How do you get a small protein to grip a surface where greasy side chains, exposed backbone and charges of both signs lie close together? Every polar group it covers gives up water and needs a partner in return. That was the problem posed by our target, a PaaI family thioesterase from a Nitrospinota bacterium. Every structure I describe, and every gain, loss or tie, was computed rather than measured.

Here is the target: MSRSWTREEVERVFQARWQGNFNDLLGFEVLEAAEGFARVAMPVEPRLHQPFGIVHGGALASLADTVGGVGSFVSHPVGTELVTVEMKINFVRPVKEGTLVGEAKALHLGRKTSVWEIRILDDAERLICFASATYMVIKEA

And here is the starting minibinder, 81 residues long: PRVLIIVEAVLADDADGRPKRYIGIFNGKNPRIDLRAELRRFRRRLEAEGARNVKIDTAFDGASDESRRAVREFERRLRRR

Folding the sequences together gives this model.
């Protein structure tokens, strides 16, 4: 239960397991992860645009959900299974290009639930989105 | 080609003093990821949290000489804490 994440587990969960899935499709790259904190990058490519040329709100929402999920996942023992229960997002500023970074900080880390504050920032560290999310353990390690 | 860094440290604000782990993952061949900037952010975050008794485990998967130099500088600066 108090087992720390190993290098092999990090590579498996955040690199190999992502291959070919939705996170990979959107180009997410984990940058940092720790108990109560995560950063995930999303380089903007044309496939992420909505019809009028700014980044699709769904892509931004997906980044927010993923960075909170990464933070929640590393805050629990390896083998814990989690789901998103709730997310609210505000789209504060449109963005067309560059690399976006989601940062998640835990507001509450409980045994069964965690609540996260999430910011998506652009290359100039301007706020693109602000979100909150709640994750729930559905299977303990 | 990636750089994986795991830092184990004790935080100034952690009352129980138990070591915690911080994971950094950096794709050294992705031009959209500025490795030096991300290493600087990672270091500054650890410093801001008062990280001490630092132990660093770094793995390179095809990383360039420039990437290896950047990581060695990160390690050097962080260990001076």
């Amino acid at each position: 239960m108090s087992r720390s994440w190993t290098r092999e587990e990090v590579e498996r969960v955040f690199q190999a397991r992502w291959q070919g899935n939705f996170n990979d499709l959107l180009g997410f790259e984990v940058l940092e992860a720790a108990e109560g904190f995560a950063r995930v990058a999303m380089p903007v490519e044309p496939r992420l645009h909505q019809p009028f040329g700014i980044v699709h709100g769904g892509a931004l929402a997906s980044l927010a959900d993923t960075v909170g999920g990464v933070g929640s996942f590393v805050s629990h023992p390896v083998g814990t299974e989690l789901v998103t229960v709730e997310m609210k997002i505000n789209f504060v500023r449109p963005v067309k290009e560059g690399t976006l970074v989601g940062e998640a900080k835990a507001l509450h880390l409980g045994r069964k639930t965690s609540v996260w504050e999430i910011r998506i920032l652009d290359d100039a560290e301007r706020l693109i989105c602000f979100a909150s999310a709640t994750y729930m353990v559905i299977k303990e390690a | 080609p990636r750089v994986l860094i795991i830092v184990e440290a004790v935080l100034a604000d952690d009352a129980d003093g138990r070591p915690k782990r911080y994971i950094g993952i950096f794709n050294g061949k992705n031009p959209r990821i500025d490795l030096r900037a991300e290493l600087r952010r990672f270091r500054r975050r650890l410093e801001a949290e008062g990280a001490r008794n630092v132990k660093i485990d770094t793995a390179f998967d095809g990383a360039s000489d420039e990437s290896r130099r950047a990581v060695r500088e990160f390690e050097r600066r962080l260990r001076r804490r």

In the starting model, the binder's second strand made backbone hydrogen bonds to target Leu31 and Ala33, while its other strands, a loop and its first helix added side-chain contacts. Each design put a pair of substitutions into the best binder so far, which I'll call the incumbent.

We began with I23K and R45H, which computed as strongly negative for binding against the starting design. Binder Ile23 had rested on target Val10 and Ala33 and paired with the Ala33 backbone. Lysine instead hydrogen-bonded to the backbone of target Trp5, and the pose shifted. On the binder's helix, His45 kept target Phe37 but reduced the salt bridge with Glu32 to a hydrogen bond.

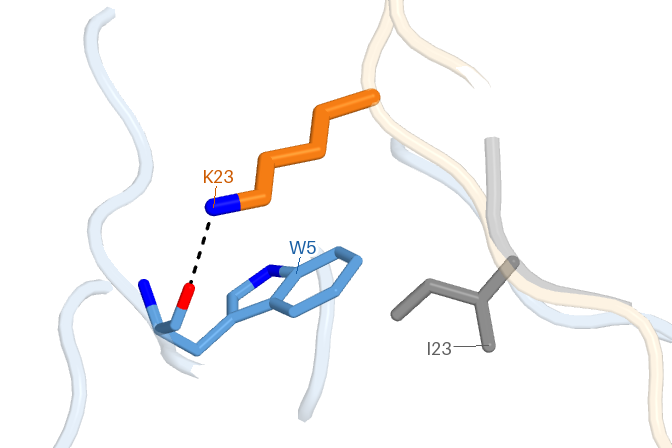
I23K beside target Trp5, with the old binder laid onto the new pose, the old side chain gray, the new one orange and the target blue. Throughout, dashed lines are the polar contacts of just the one model drawn; only those that persist from model to model count as bonds in the text.

R2T with R32L was expected to weaken the complex. The binder's loop residue Arg32 had made a salt bridge to target Glu45 and hydrogen bonds to Val44, Gly98 and Thr99; leucine retained only the packing against Pro43. Binder Thr2 also scarcely reached target Gln15, where arginine had packed.

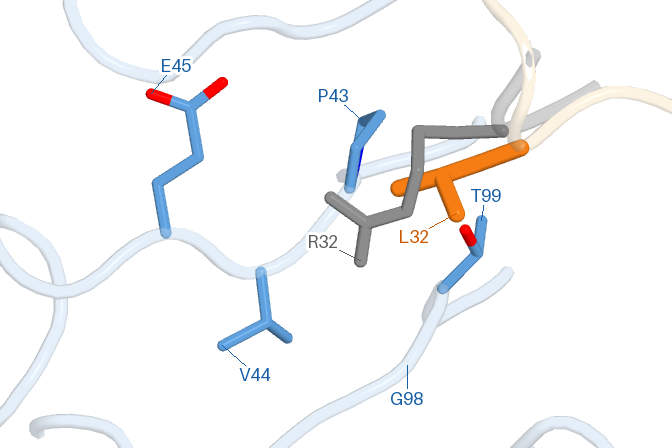
R32L with target Pro43, Val44, Glu45, Gly98 and Thr99.

The design carrying L4A and R41H underperformed the incumbent in predicted binding. On the binder's first strand, Leu4 had nestled against target Arg7, Val10 and Glu11, and alanine held none of them. In the helix, binder His41 found target Glu32 and Arg39 but gave up arginine's salt bridge to Glu125.

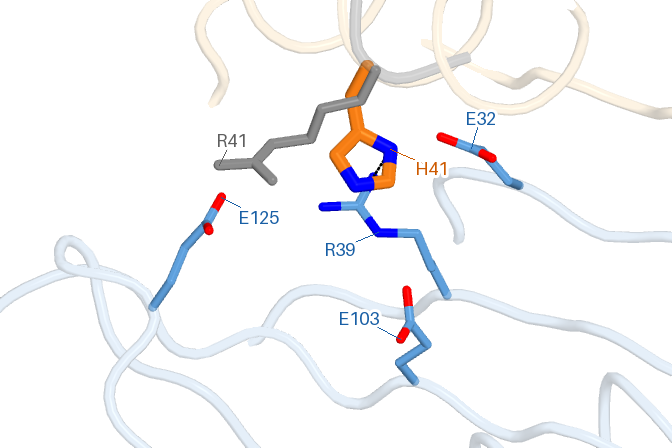
R41H among target Glu32, Arg39, Glu103 and Glu125.

After F26I and I33L, the binder showed a loss in modelled affinity. Locally, little changed: strand position 26 still only grazed the target, and loop position 33 still lay against target Leu31. The cost may have arisen nearby, where binder Asn30 lost its hydrogen bond to target Glu29 and binder Arg32 let go of target Pro43 and Gly98.

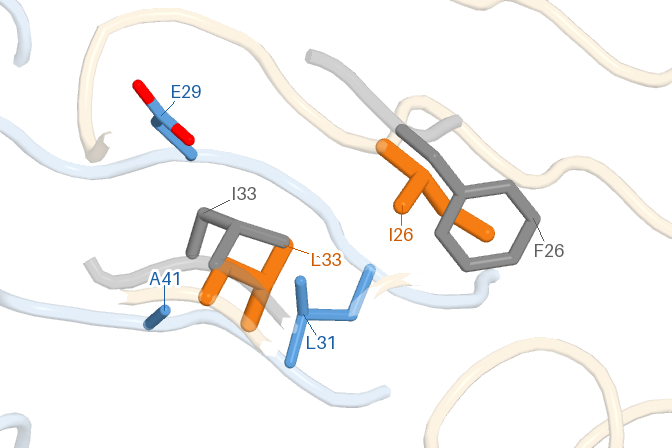
I33L and F26I near target Glu29, Leu31 and Ala41.

Next came L4M with K20R, which computed as positive for binding and became the incumbent. Binder Met4 covered the same target residues as leucine, Arg7, Val10 and Glu11, and Arg20 on the second strand preserved the salt bridge to target Glu35. Binder Arg18 now bridged to Glu35 too, although Arg32 lost its hydrogen bond to target Thr99. Methionine's flexibility or the added charge pairing could have helped.

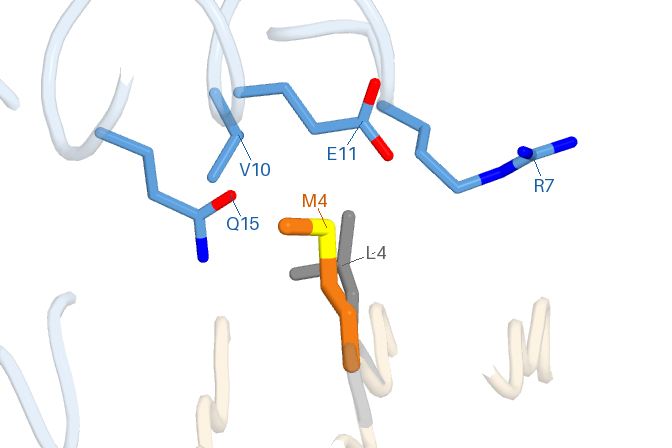
L4M with target Arg7, Val10, Glu11 and Gln15.

K29R with A59S was expected to leave the complex about as strong as before, and neither was kept. Binder Lys29, in a loop, had merely brushed target Glu29, so little was lost when arginine found no lasting partner. On the third strand, binder Ser59 sat against target Arg7 as alanine had.

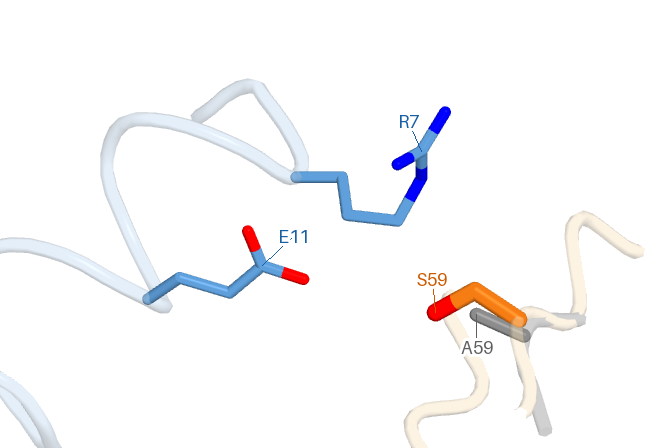
A59S beside target Arg7 and Glu11.

With E38K and D57Y, predicted binding fell far short of the incumbent's. Binder Glu38, on the helix, had paired with target Arg39, and binder Asp57, on the third strand, with target Arg7. The new design could not be placed reliably, so I can only infer that removing the acidic partners of those arginines was costly.

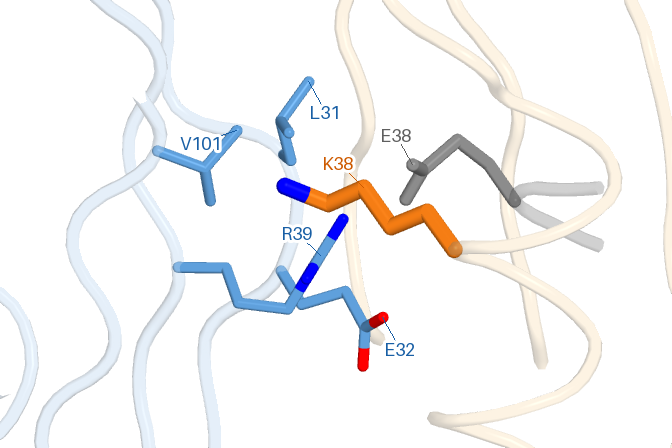
E38K laid onto the earlier pose, with target Leu31, Glu32, Arg39 and Val101.

After E8K and R41W, computed affinity dropped steeply, and no trustworthy arrangement emerged. Glu8, on the binder's first strand, had hardly met target Ser4, whereas binder Arg41 had lain along target Arg39 and bridged to Glu125. Bulky, neutral tryptophan cannot make that bridge, which made it my likelier suspect.

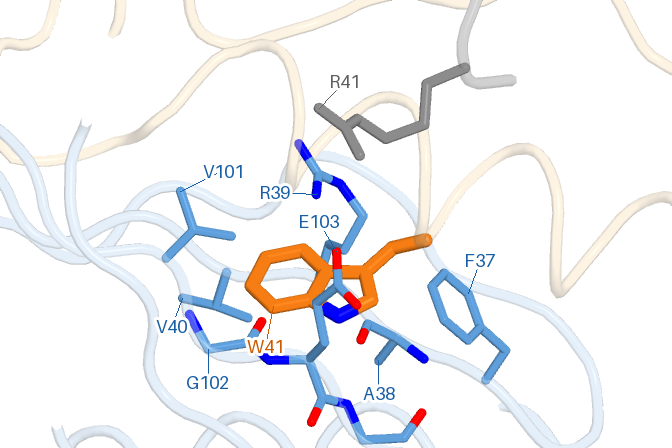
R41W laid onto the earlier pose, near target Phe37, Arg39, Val101 and Glu103.

G24I with E38R computed as strongly negative for binding. Binder Ile24, on the second strand, only skimmed target Leu31 and Glu32. Binder Arg38 packed against target Leu31 and hydrogen-bonded to its backbone, but put a positive charge beside Arg39, formerly a salt-bridge partner. That reversal plausibly outweighed the new contacts.

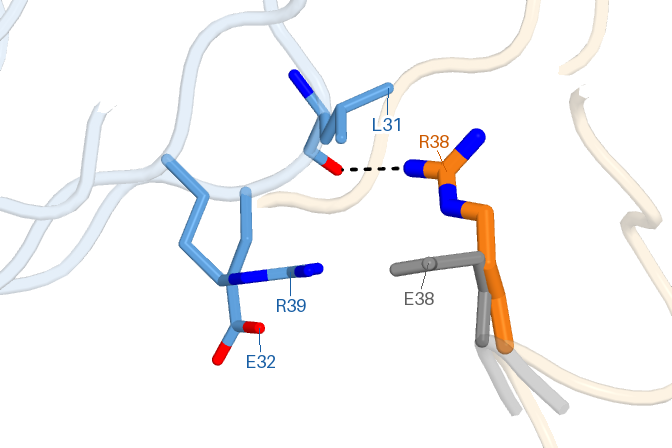
E38R with target Leu31, Glu32 and Arg39.

I23V with R45Y was expected to weaken the complex greatly, and its geometry was uncertain. Valine shortened the binder side chain that had met target Val10 and Ala33, while tyrosine removed the charge that had paired with target Glu32. Either could have been responsible.

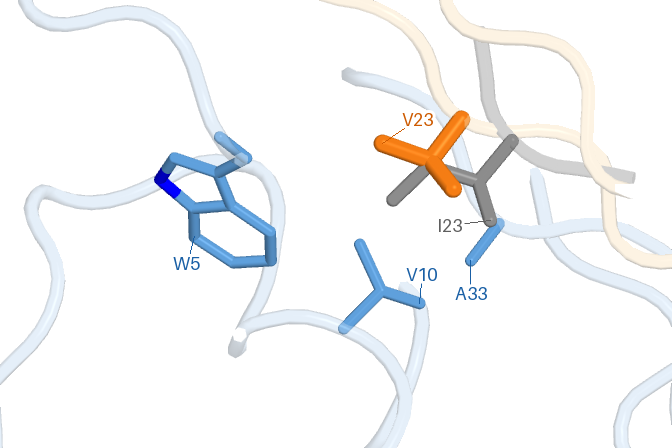
I23V with target Trp5, Val10 and Ala33.

The I6P and A59F design badly underperformed the incumbent in predicted binding, with no dependable placement. Both binder strand positions had leaned on target Arg7. Proline lacks the backbone hydrogen that strands use for pairing, and phenylalanine needs much more room than alanine, so a disturbed sheet and crowding were both plausible.

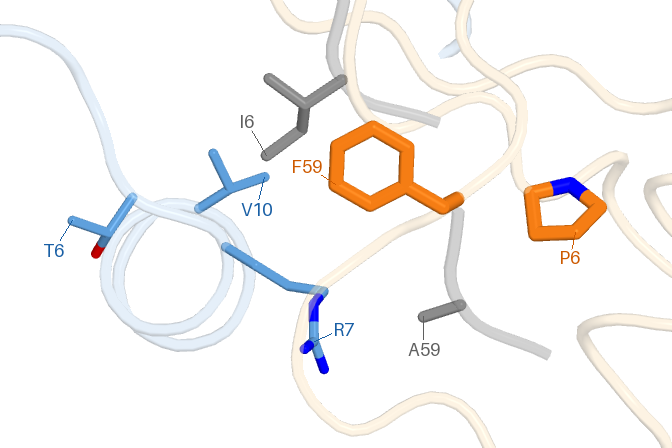
I6P and A59F laid onto the earlier pose, with target Thr6, Arg7 and Val10.

After Y22F and F26G, both on the second strand, the binder lost predicted affinity. Its Phe22 still covered target Ala34, and Gly26 surrendered only a glancing contact with target Leu31. The contacts did not explain this, though glycine may have loosened the strand.

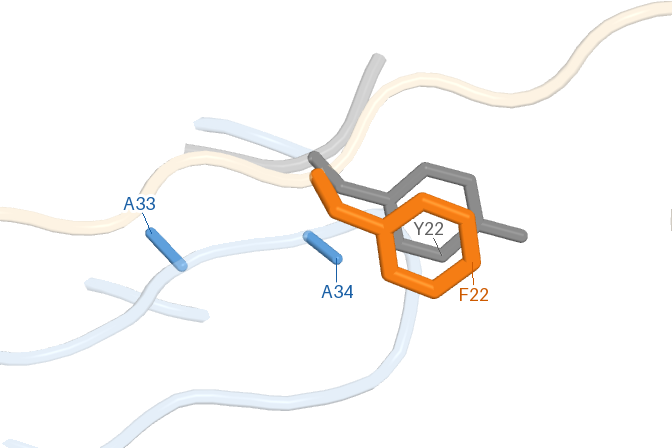
Y22F beside target Ala33 and Ala34.

Computed against the incumbent, I6A with R18H was negative for binding. Binder Ala6 hardly reached target Arg7, where isoleucine had packed, and His18 in the loop lost the salt bridge to target Glu35. Binder Arg21 also slipped off target Ser4. No new contact made up for these losses.

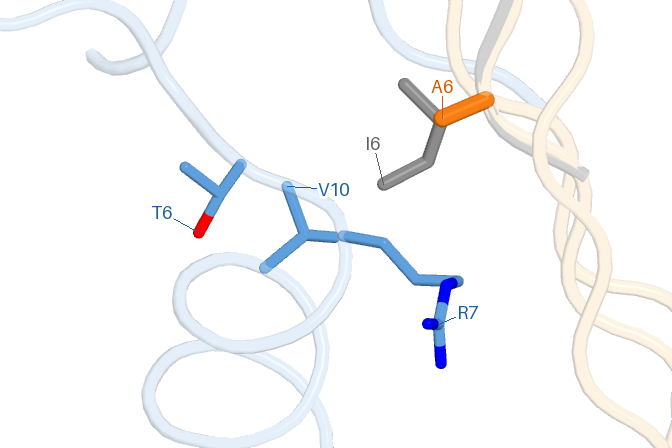
I6A near target Thr6, Arg7 and Val10.

V10D with G24F was expected to strengthen the complex, and both joined Met4 and Arg20 in a new incumbent. Yet the binder's loop residue Asp10 had no stable target contact, and Phe24 only brushed target Leu31 and Glu32. The benefit may have been indirect: binder Ile23 now reached target Val74 and binder Asn27 hydrogen-bonded to target Glu29, although binder Arg21 left target Ser4.

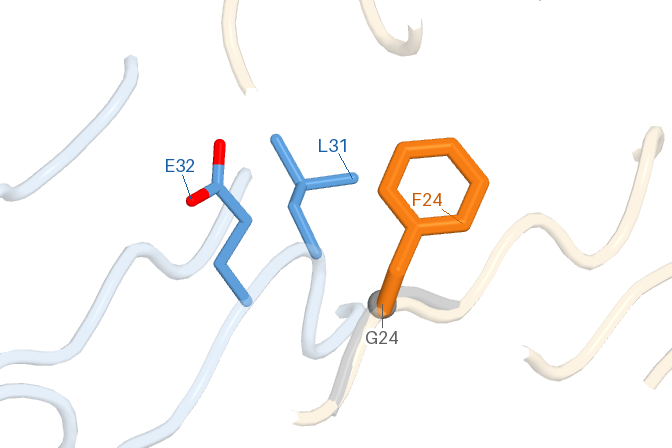
G24F beside target Leu31 and Glu32.

The design with E38D and F42Y trailed the incumbent by a wide margin in predicted binding and could not be positioned with confidence. These helix substitutions look conservative. But aspartate shortened the binder's reach toward target Arg39, and tyrosine added a hydroxyl to a ring that had rested on target Glu32. Exact geometry seemed to matter here.

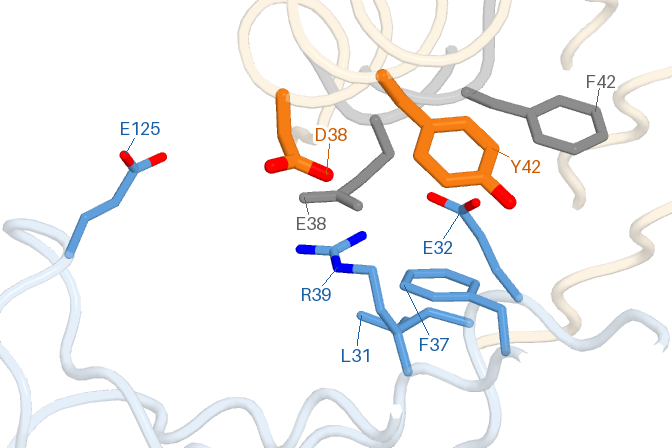
E38D and F42Y laid onto the earlier pose, with target Leu31, Glu32, Phe37, Arg39 and Glu125.

After N30W and R45M, modelled affinity fell sharply, again without a reliable structure. The binder's loop residue Asn30 had been hydrogen-bonding to target Thr99, and binder Arg45 bridging to target Glu32. Methionine might preserve the packing against target Phe37, but it offers no charge, and tryptophan may have crowded the loop.

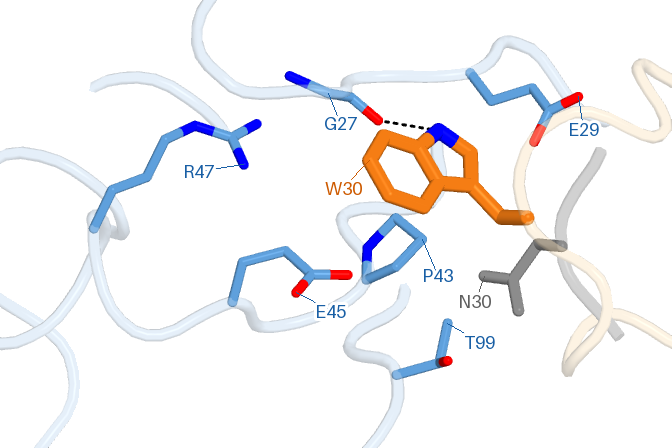
N30W near target Glu29, Pro43, Glu45 and Thr99.

R41K with R45T computed as negative for binding. Binder Lys41 remained near the like charge of target Arg39 yet lost both the packing there and the bridge to Glu125, suggesting that positive charge alone was insufficient. Binder Thr45 kept just a hydrogen bond to target Glu32, and binder Ile23 lost target Val74.

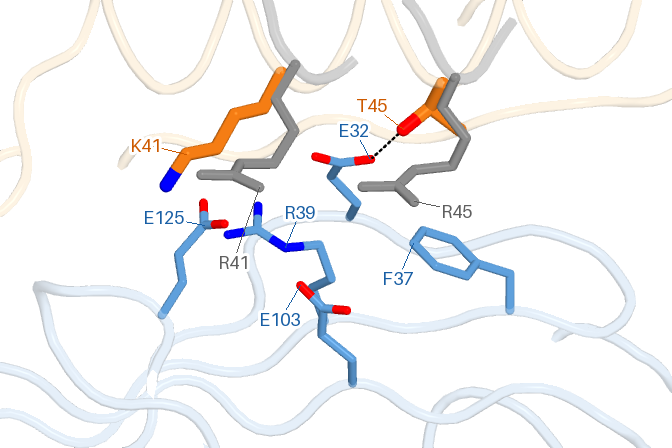
R41K and R45T with target Glu32, Phe37, Arg39, Glu103 and Glu125.

The M4Y and Y22R design underperformed the incumbent in predicted binding. Binder Tyr4 gained a hydrogen bond to target Gln15 but left Arg7, while binder Arg22 still lay on target Ala34. New packing appeared along the second strand, apparently too little to offset the losses, which included binder Arg18's bridge to target Glu35 and binder Ile23's contact with target Val74.

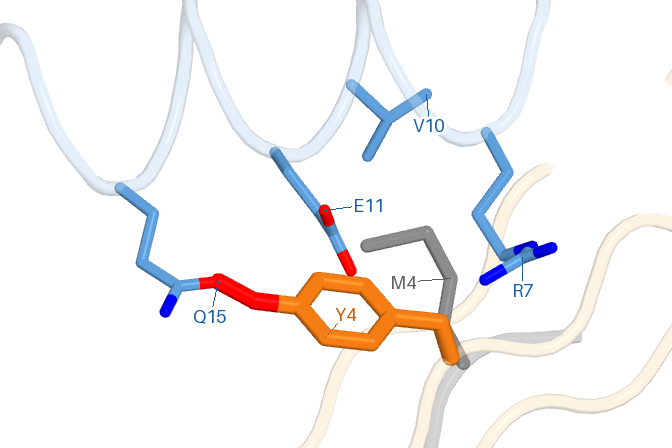
M4Y with target Arg7, Val10, Glu11 and Gln15.

So the best design carried L4M, V10D, K20R and G24F. It was predicted to bind far better than the start, with a confidently modelled interface.

Here is its sequence: PRVMIIVEADLADDADGRPRRYIFIFNGKNPRIDLRAELRRFRRRLEAEGARNVKIDTAFDGASDESRRAVREFERRLRRR

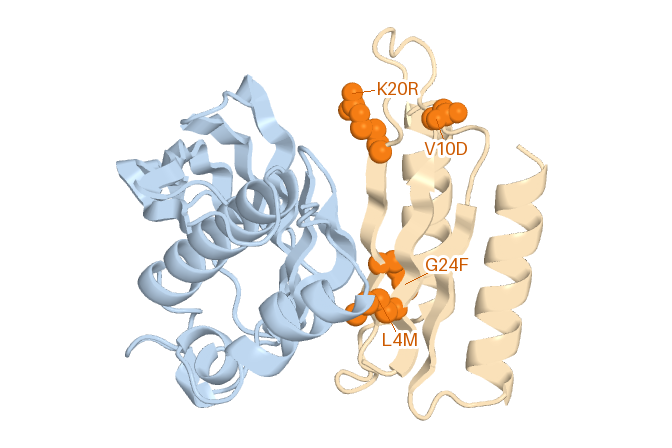
The whole final complex, with the target pale blue, the binder pale orange and side chains that differ from the start as orange spheres.

What, then, did this target want? Substitutions always came in pairs, so my reading of any single position is an inference. The predictions favored a binder strand paired with target Leu31 and Ala33 through Ile25 and Ile23, both offering hydrophobic side chains. Against the target helix bearing Arg7, Val10 and Glu11, they favored flexible, nonpolar Met4, with Ile6, a small residue at 59 and acidic Asp57 gathered around that arginine. Binder Phe24 and Asp10 were favored together, despite little direct contact.

They also favored closely matched charges: binder Glu38 for target Arg39, and binder arginines at 18, 41 and 45 for target Glu35, Glu125 and Glu32, with Phe42 packed alongside. In the binder's loop, they favored polar Asn27, Asn30 and Arg32, the last ending up paired with target Asp123. They disfavored designs that reversed, removed or shortened those charged side chains, trimmed the hydrophobic contacts, put a charge at binder position 23, or brought proline or glycine into the contacting strands.